# Design review: a minibinder for an AbiV family protein

The target is a bacterial AbiV family abortive infection protein: MEKLTIDQLHELRLHIFDNAESLHKEAKLLLDNGFYARAFLLAYFTCEELGKIPIVVGVIGRMLKNETVDWKKVKKRFRDHKAKVDSDDFHKYFFGVEVDLLRDSDLKWLDAARAASKDRVNQKNNSTYVDVQGVAVTSPLEQITKEQSVEMLERSFQSLRAHWQAESMTNPIVVAAKKLLQATPKSGAHEL

The starting design is a 64-residue helical minibinder: ENAIEKLAKLVKENKDEFKDVAEYIKFLDGDYKEKFKKFFKKLLEDLKDDDDGELAEIIKLVLN

The predicted pose of the binder on its target:
Amino acid sequence: MEKLTIDQLHELRLHIFDNAESLHKEAKLLLDNGFYARAFLLAYFTCEELGKIPIVVGVIGRMLKNETVDWKKVKKRFRDHKAKVDSDDFHKYFFGVEVDLLRDSDLKWLDAARAASKDRVNQKNNSTYVDVQGVAVTSPLEQITKEQSVEMLERSFQSLRAHWQAESMTNPIVVAAKKLLQATPKSGAHEL
Amino acid sequence: ENAIEKLAKLVKENKDEFKDVAEYIKFLDGDYKEKFKKFFKKLLEDLKDDDDGELAEIIKLVLN
Repeated sequence: MEKLTIDQLHELRLHIFDNAESLHKEAKLLLDNGFYARAFLLAYFTCEELGKIPIVVGVIGRMLKNETVDWKKVKKRFRDHKAKVDSDDFHKYFFGVEVDLLRDSDLKWLDAARAASKDRVNQKNNSTYVDVQGVAVTSPLEQITKEQSVEMLERSFQSLRAHWQAESMTNPIVVAAKKLLQATPKSGAHEL
Repeated sequence: ENAIEKLAKLVKENKDEFKDVAEYIKFLDGDYKEKFKKFFKKLLEDLKDDDDGELAEIIKLVLN
């Protein structure tokens, strides 16, 4: 990833969130119409997209302290499916609506989620492609169950709720950034 | 294994993710920020013998 300004990082963060909301809405539509493999796929990517936001906020925080940013590492994390899943899970633990820090069940949830993140990346691949494993042909239409799609959609909704809650708690960064981007419109004709 | 030790292990295995959360917490407003600062101050005190510096450094990002 090329070096970005703080204003560009705020724009990036807001675009990511808007895309994640769209992915979740589309995943729910597909699930409601029985398209379980694609519903799973879009719900999974809702979580991955949301996992980018803590990375962007982390960069902004380091830049505000005049710390050097390793933009090659930021780019690597943006392209790493497991890294984004892990980032989303950590964000959900700290900012989840129903989470109580150090409660045993919440810690067990985080531990299990982190341990299973590679498996979730593999499920994403299984929800996408027809493949050959040894001599067996595999198809997403047979690999992804309705129950798996429902679970992933719920997981993606919990990720969205965590970001909605964190947005309400980060008044200086979120509100100021939204007003700045809307007041300096991308199309040039926006009156905000 | 108690809750603090379990969290310390998870943080040590996921330092990049925790560093990002620590930066996010610094942007929290009002009582939310103080709640997390109080939590991490207690965590740092309880971990005095378990981690020689890496976790303590990360926690200090929140406290500073």

The site is mostly helical. Its hydrophobic stretch runs from target Phe90, Tyr93, Phe94 and Phe95 out to a loop carrying Leu101 and Leu102. Beside it lies a basic patch formed by target Arg62, Lys65, Lys73 and Arg77. Binder helix 2 spans the basic and aromatic regions, helices 1 and 3 meet the leucine loop, and the loop after helix 2 rests on target Met169.

All structures and binding effects described here are computed, and none has been measured. Each mutant carries swaps in the binder and is compared with the running best, initially the starting design.

## Helix 2, its following loop and the flanking helices

The first mutant combines Glu17→Met and Phe18→Trp in helix 2. Glu17 forms a salt bridge with target Arg77 and lies against Asp86, Ser87 and Phe90, while binder Phe18 touches target Phe94. Predicted affinity falls sharply. Met17 keeps the packing but loses the salt bridge. Trp18 adds target Phe90 and Leu110, while helix 1 loses contact with target Leu102 and Leu110. The missing charge, crowding by the larger ring, or both could be responsible.

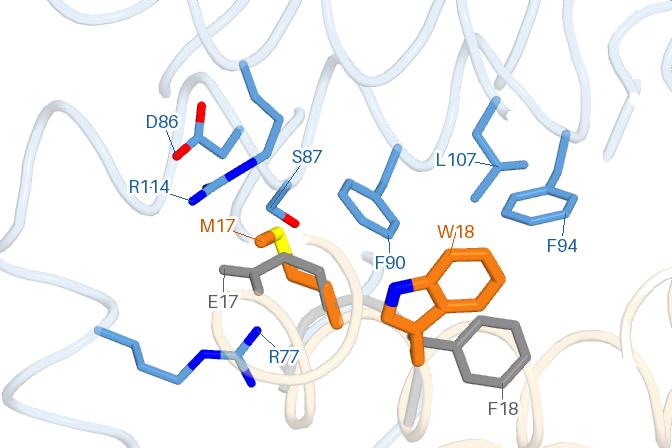
Glu17→Met and Phe18→Trp near target Arg77, Phe90 and Phe94, with old side chains gray, new ones orange and target residues blue. In every panel, a dashed line is a polar contact in that particular model; only those that persist from model to model count as bonds in the text.

Asp29→Glu lengthens a loop residue whose backbone hydrogen-bonds to the backbone of target Met169. The mutant is predicted to bind worse. Glu29 only grazes Met169, and the hydrogen bond is gone. Since the charge is unchanged, the shorter aspartate may support the loop shape that brings the backbones together.

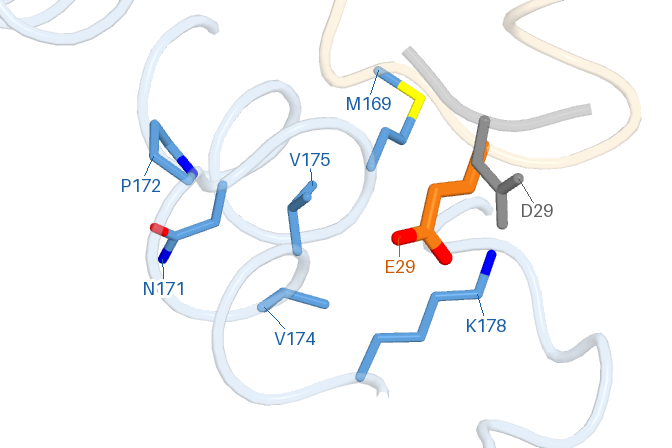
Asp29→Glu beside target Met169, Asn171 and Pro172.

Asp20→Val in helix 2 comes with Leu28→Lys in the loop. Asp20 sits against target Pro54 and pairs with Arg62 and Arg77; binder Leu28 covers target Phe95 and Met169. This is expected to be a much weaker binder. No reliable bound arrangement emerges, so the new contacts are unknown. Removing an acid from between arginines and putting a charge on a hydrophobic surface are both plausible costs.

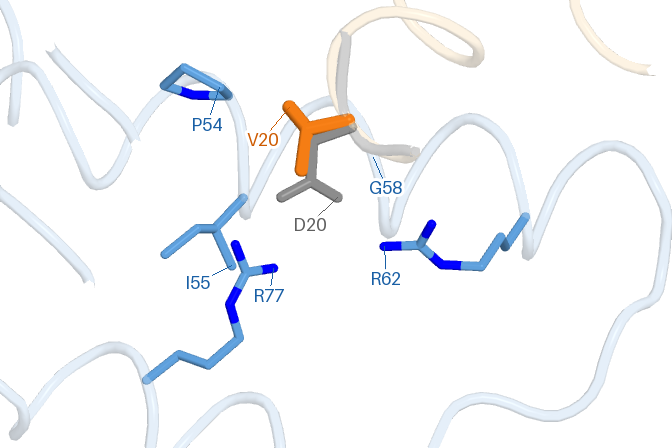
Asp20→Val, overlaid on the earlier design's pose, near target Pro54, Arg62 and Arg77.

Glu57→Lys reverses a charge on helix 4, at a position with no lasting target contact. Predicted affinity is essentially unchanged, and the swap is not kept. Lys57 also makes no consistent contact, which probably explains why its charge matters so little.

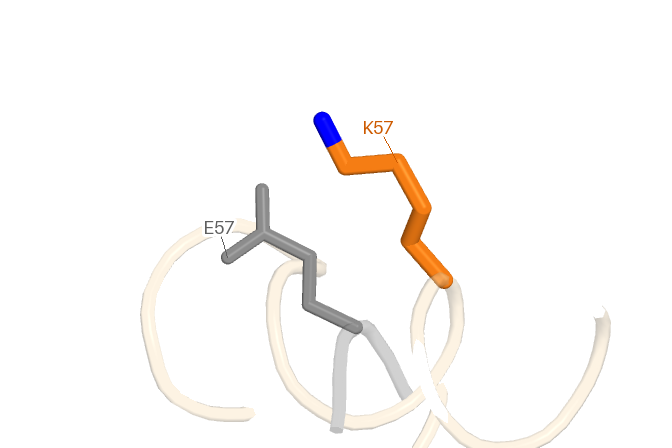
Glu57→Lys, with no target residue close enough to be drawn.

Lys6→Tyr in helix 1 is paired with Asp20→Pro. Lys6 only brushes target Asp104, Leu107 and Lys108, whereas binder Asp20 bridges the target arginines. Together the swaps are expected to reduce affinity greatly. Tyr6 settles against target Leu107 and hydrogen-bonds to Asp111, but binder Pro20 retains only target Pro54. The lost salt bridges, perhaps along with proline's strain on the helix, seem to outweigh anything tyrosine adds.

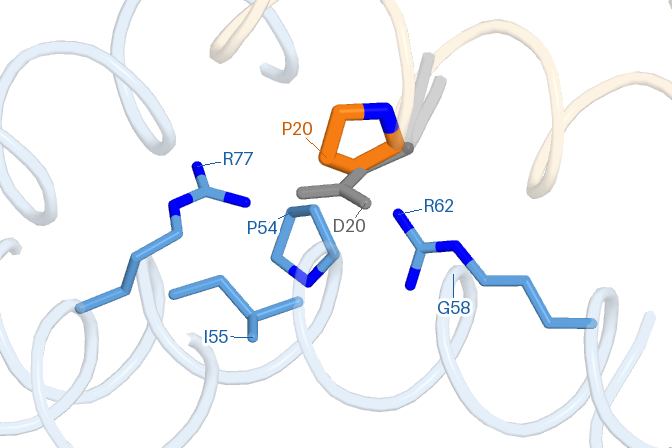
Asp20→Pro near target Pro54, Arg62 and Arg77.

Asp20→Lys and Glu23→Ser replace acids along helix 2. Asp20 pairs with target Arg62 and Arg77, and binder Glu23 with target Lys65 while lying over Gly58 and Gly61. Predicted affinity drops steeply. The binder cannot be placed with confidence. A likely reason is that the helix gives up negative charge and presents a lysine to an already positive patch.

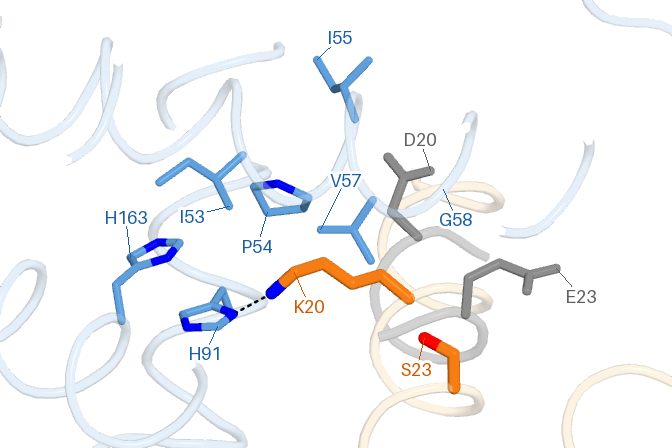
Asp20→Lys and Glu23→Ser with target Pro54, Val57 and Gly58.

Leu10→Phe and Asp20→Glu each enlarge a side chain while keeping its character. Leu10, on helix 1, touches target Leu110 and Asp111; binder Asp20 engages the target arginines. The mutant is predicted to bind far worse, and its placement is uncertain. Negative charge at position 20 is therefore no guarantee: glutamate may be too long, or the phenylalanine too bulky.

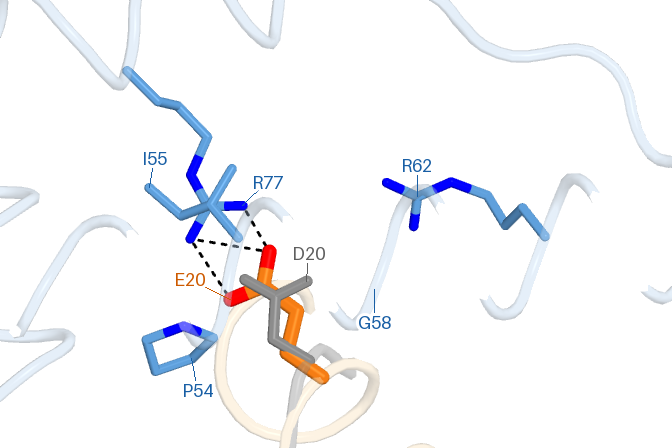
Asp20→Glu beside target Pro54, Arg62 and Arg77.

## Helices 1 and 3 at the leucine loop and the rim

Phe39→Val shrinks a helix 3 residue that leans on target Leu101 and Leu102. The swap is expected to enhance affinity, and this mutant becomes the running best. Val39 touches the same leucines, so the contacts do not explain the gain. A compact side chain may simply fit more easily against the loop.

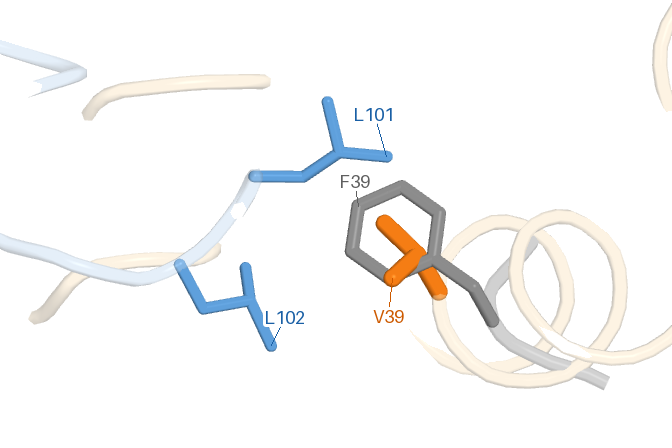
Phe39→Val against target Leu101 and Leu102.

With Val39 carried forward, Ala3→Lys alters the start of helix 1, where alanine touches target Leu102. Predicted affinity falls. Lys3 keeps that contact and reaches target Leu107, as does binder Lys6. The added packing may not repay the cost of holding a charged group near leucines.

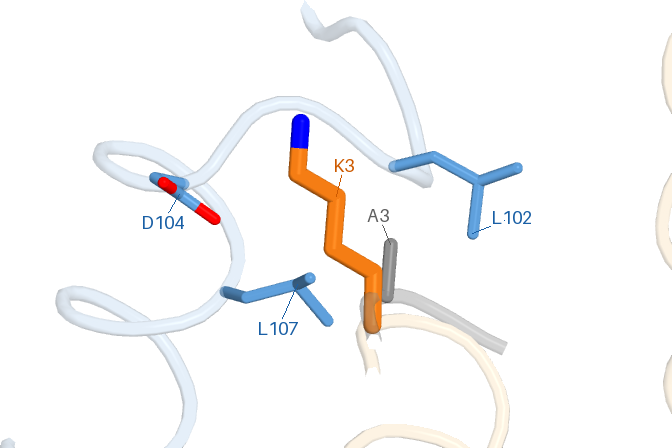
Ala3→Lys near target Leu102, Asp104 and Leu107.

Glu13→Asp shortens the helix 1 acid that forms a salt bridge with target Arg114. The mutant is predicted to bind about as well and is not carried forward. Asp13 hardly reaches the arginine, suggesting that this bridge contributes little, as is common for ion pairs exposed to water.

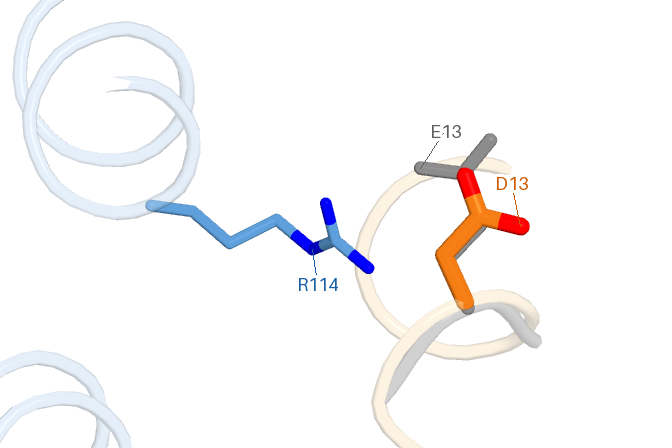
Glu13→Asp beside target Arg114.

## The aromatic face and its basic border

Phe18→Ile and Asp20→Tyr change the helix 2 residues that meet target Phe94 and the Arg62–Arg77 pair, respectively. The result is expected to be a far weaker binder. Ile18 touches target Phe90 and Phe94, but binder Tyr20 merely skims target Pro54 and Gly58. New hydrogen bonds join binder Tyr24 to target Glu167 and binder Tyr32 to target Gln165. The lost salt bridges probably dominate, although isoleucine may share the blame.

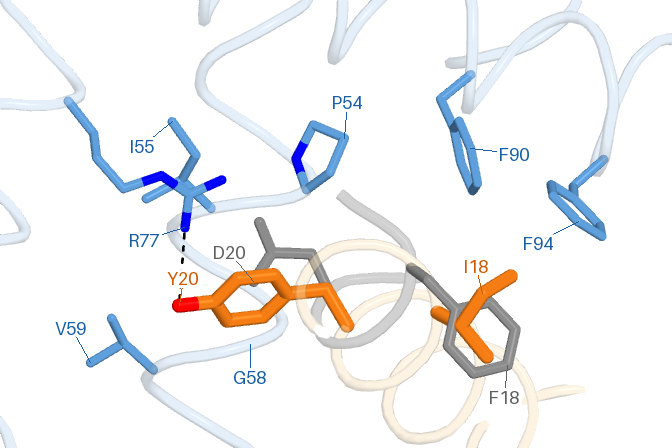
Asp20→Tyr and Phe18→Ile near target Pro54, Arg77, Phe90 and Phe94.

Glu17→Phe, made alone, replaces the acid that pairs with target Arg77 and sits close to the like-charged Asp86. Predicted affinity falls by a large margin. No dependable pose is found. The attraction to Arg77 appears to be worth more than relief from Asp86, and a rigid ring may also fit poorly here.

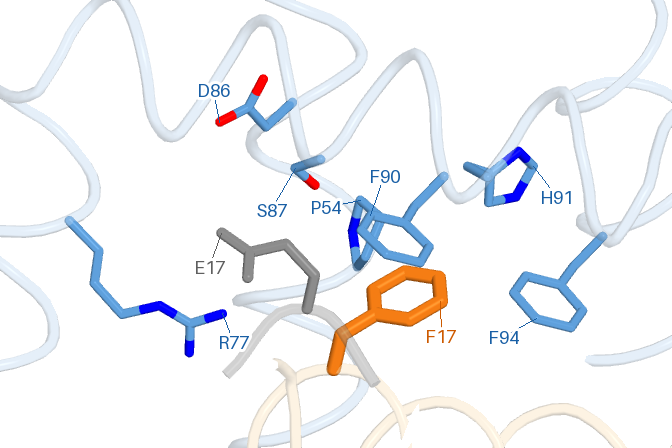
Glu17→Phe among target Arg77, Asp86, Ser87 and Phe90.

Leu7→Phe is combined with Glu17→Met. Leu7, on helix 1, rests on target Tyr93 and Leu107, while binder Glu17 pairs with target Arg77. The combination is expected to reduce affinity. Phe7 extends its packing to target Phe94 and Leu102, and binder Met17 again packs without a salt bridge. Lost charge fits every replacement tried at position 17, but the effect of Phe7 itself is unresolved.

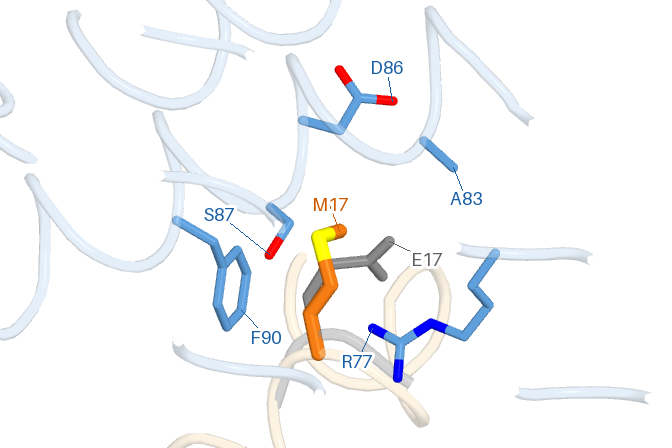
Glu17→Met near target Arg77, Asp86, Ser87 and Phe90.

Leu7→Ile changes only the branching of the side chain that meets target Tyr93 and Leu107. This mutant is predicted to bind worse. Ile7 keeps Leu107 but loses Tyr93, and binder Leu10 comes away from target Asp111. Branching next to the backbone probably leaves isoleucine poorly shaped to reach the tyrosine.

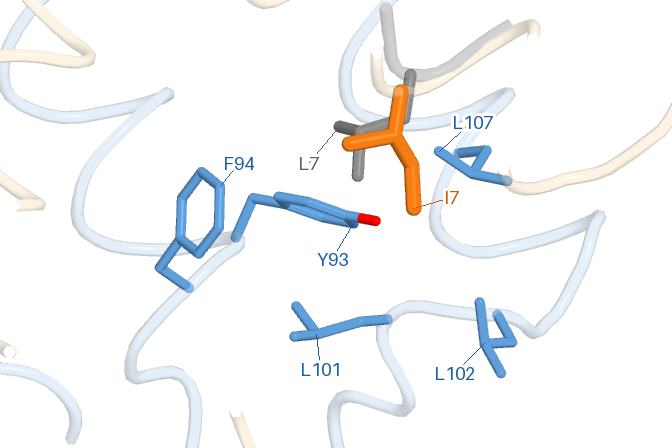
Leu7→Ile with target Tyr93, Phe94 and Leu107.

Leu7→Pro alters the same packing residue, and Asp16→Glu lengthens the helix 2 acid paired with target Lys73. A large fall in predicted affinity follows. Glu16 keeps its bridge and also touches target Arg77. Binder Pro7 loses target Tyr93, binder Ala3 and Ile4 leave target Leu102, and a salt bridge from binder Lys6 to target Asp104 disappears. This pattern suggests that proline distorts helix 1, though neither swap is tested alone.

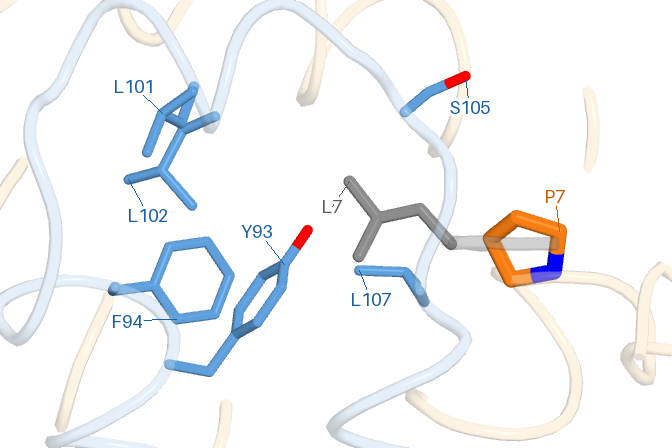
Leu7→Pro near target Tyr93, Leu102 and Leu107.

## The edges by target Arg62 and Met169

Lys19→Ala in helix 2 accompanies Tyr32→Ser in helix 3. Lys19 makes glancing contact with target Arg62, and binder Tyr32 lies against target Met169. Predicted affinity rises, and the mutant becomes the running best. Ala19 still grazes Arg62 and Ser32 still touches Met169, so the contacts offer no clear explanation. Removing a positive charge near the arginine may help, as may trimming a bulky ring, but neither swap can be credited alone.

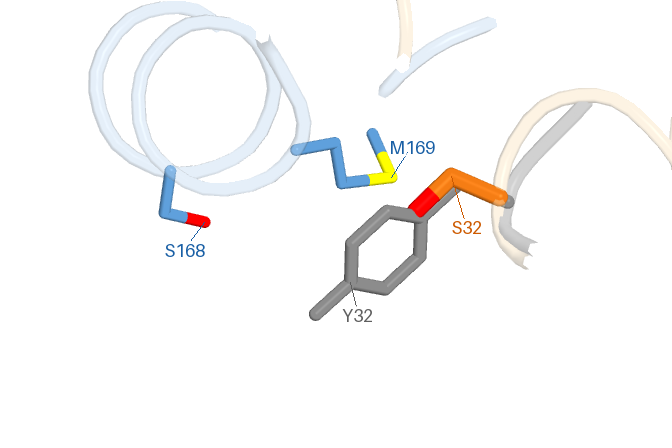
Tyr32→Ser beside target Ser168 and Met169.

## The whole interface

The best design overall carries Lys19→Ala, Tyr32→Ser and Phe39→Val: ENAIEKLAKLVKENKDEFADVAEYIKFLDGDSKEKFKKVFKKLLEDLKDDDDGELAEIIKLVLN

It is expected to be a much stronger binder than the starting design, and its interface is predicted with confidence.

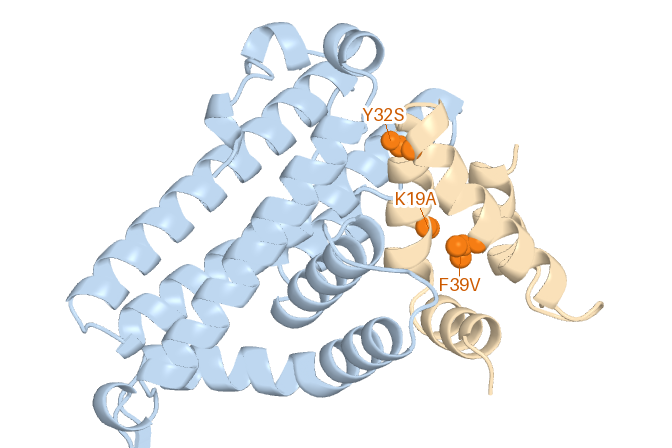
The final complex, with the target pale blue, the binder pale orange and the side chains that differ from the start shown as orange spheres.

The predictions favor a binder that presents acids to the target's basic patch. Binder Glu17 pairs with target Arg77, and binder Asp20 with target Arg62 and Arg77. Every mutant that replaces either is predicted to bind worse, although Asp20 is never changed alone. Binder Asp16 and Glu23 extend this pairing to target Lys73 and Lys65, while positions 13 and 57 tolerate the swaps tried.

Hydrophobic side chains carry much of the remaining modelled interface. Binder Phe18, Val21, Tyr24, Ile25, Leu28, Phe36 and Phe40 cover target Phe94 and Phe95, though most are untested. The predictions prefer leucine at position 7 against target Tyr93, alanine at 3 and valine at 39 by the leucine loop, and aspartate at 29, where the backbone bonds to target Met169. Small, neutral residues at 19 and 32 are favored as a pair.

The predictions argue against lysine facing the basic patch or the target leucines, proline within the contacting helices, and giving up the central acids in exchange for more packing.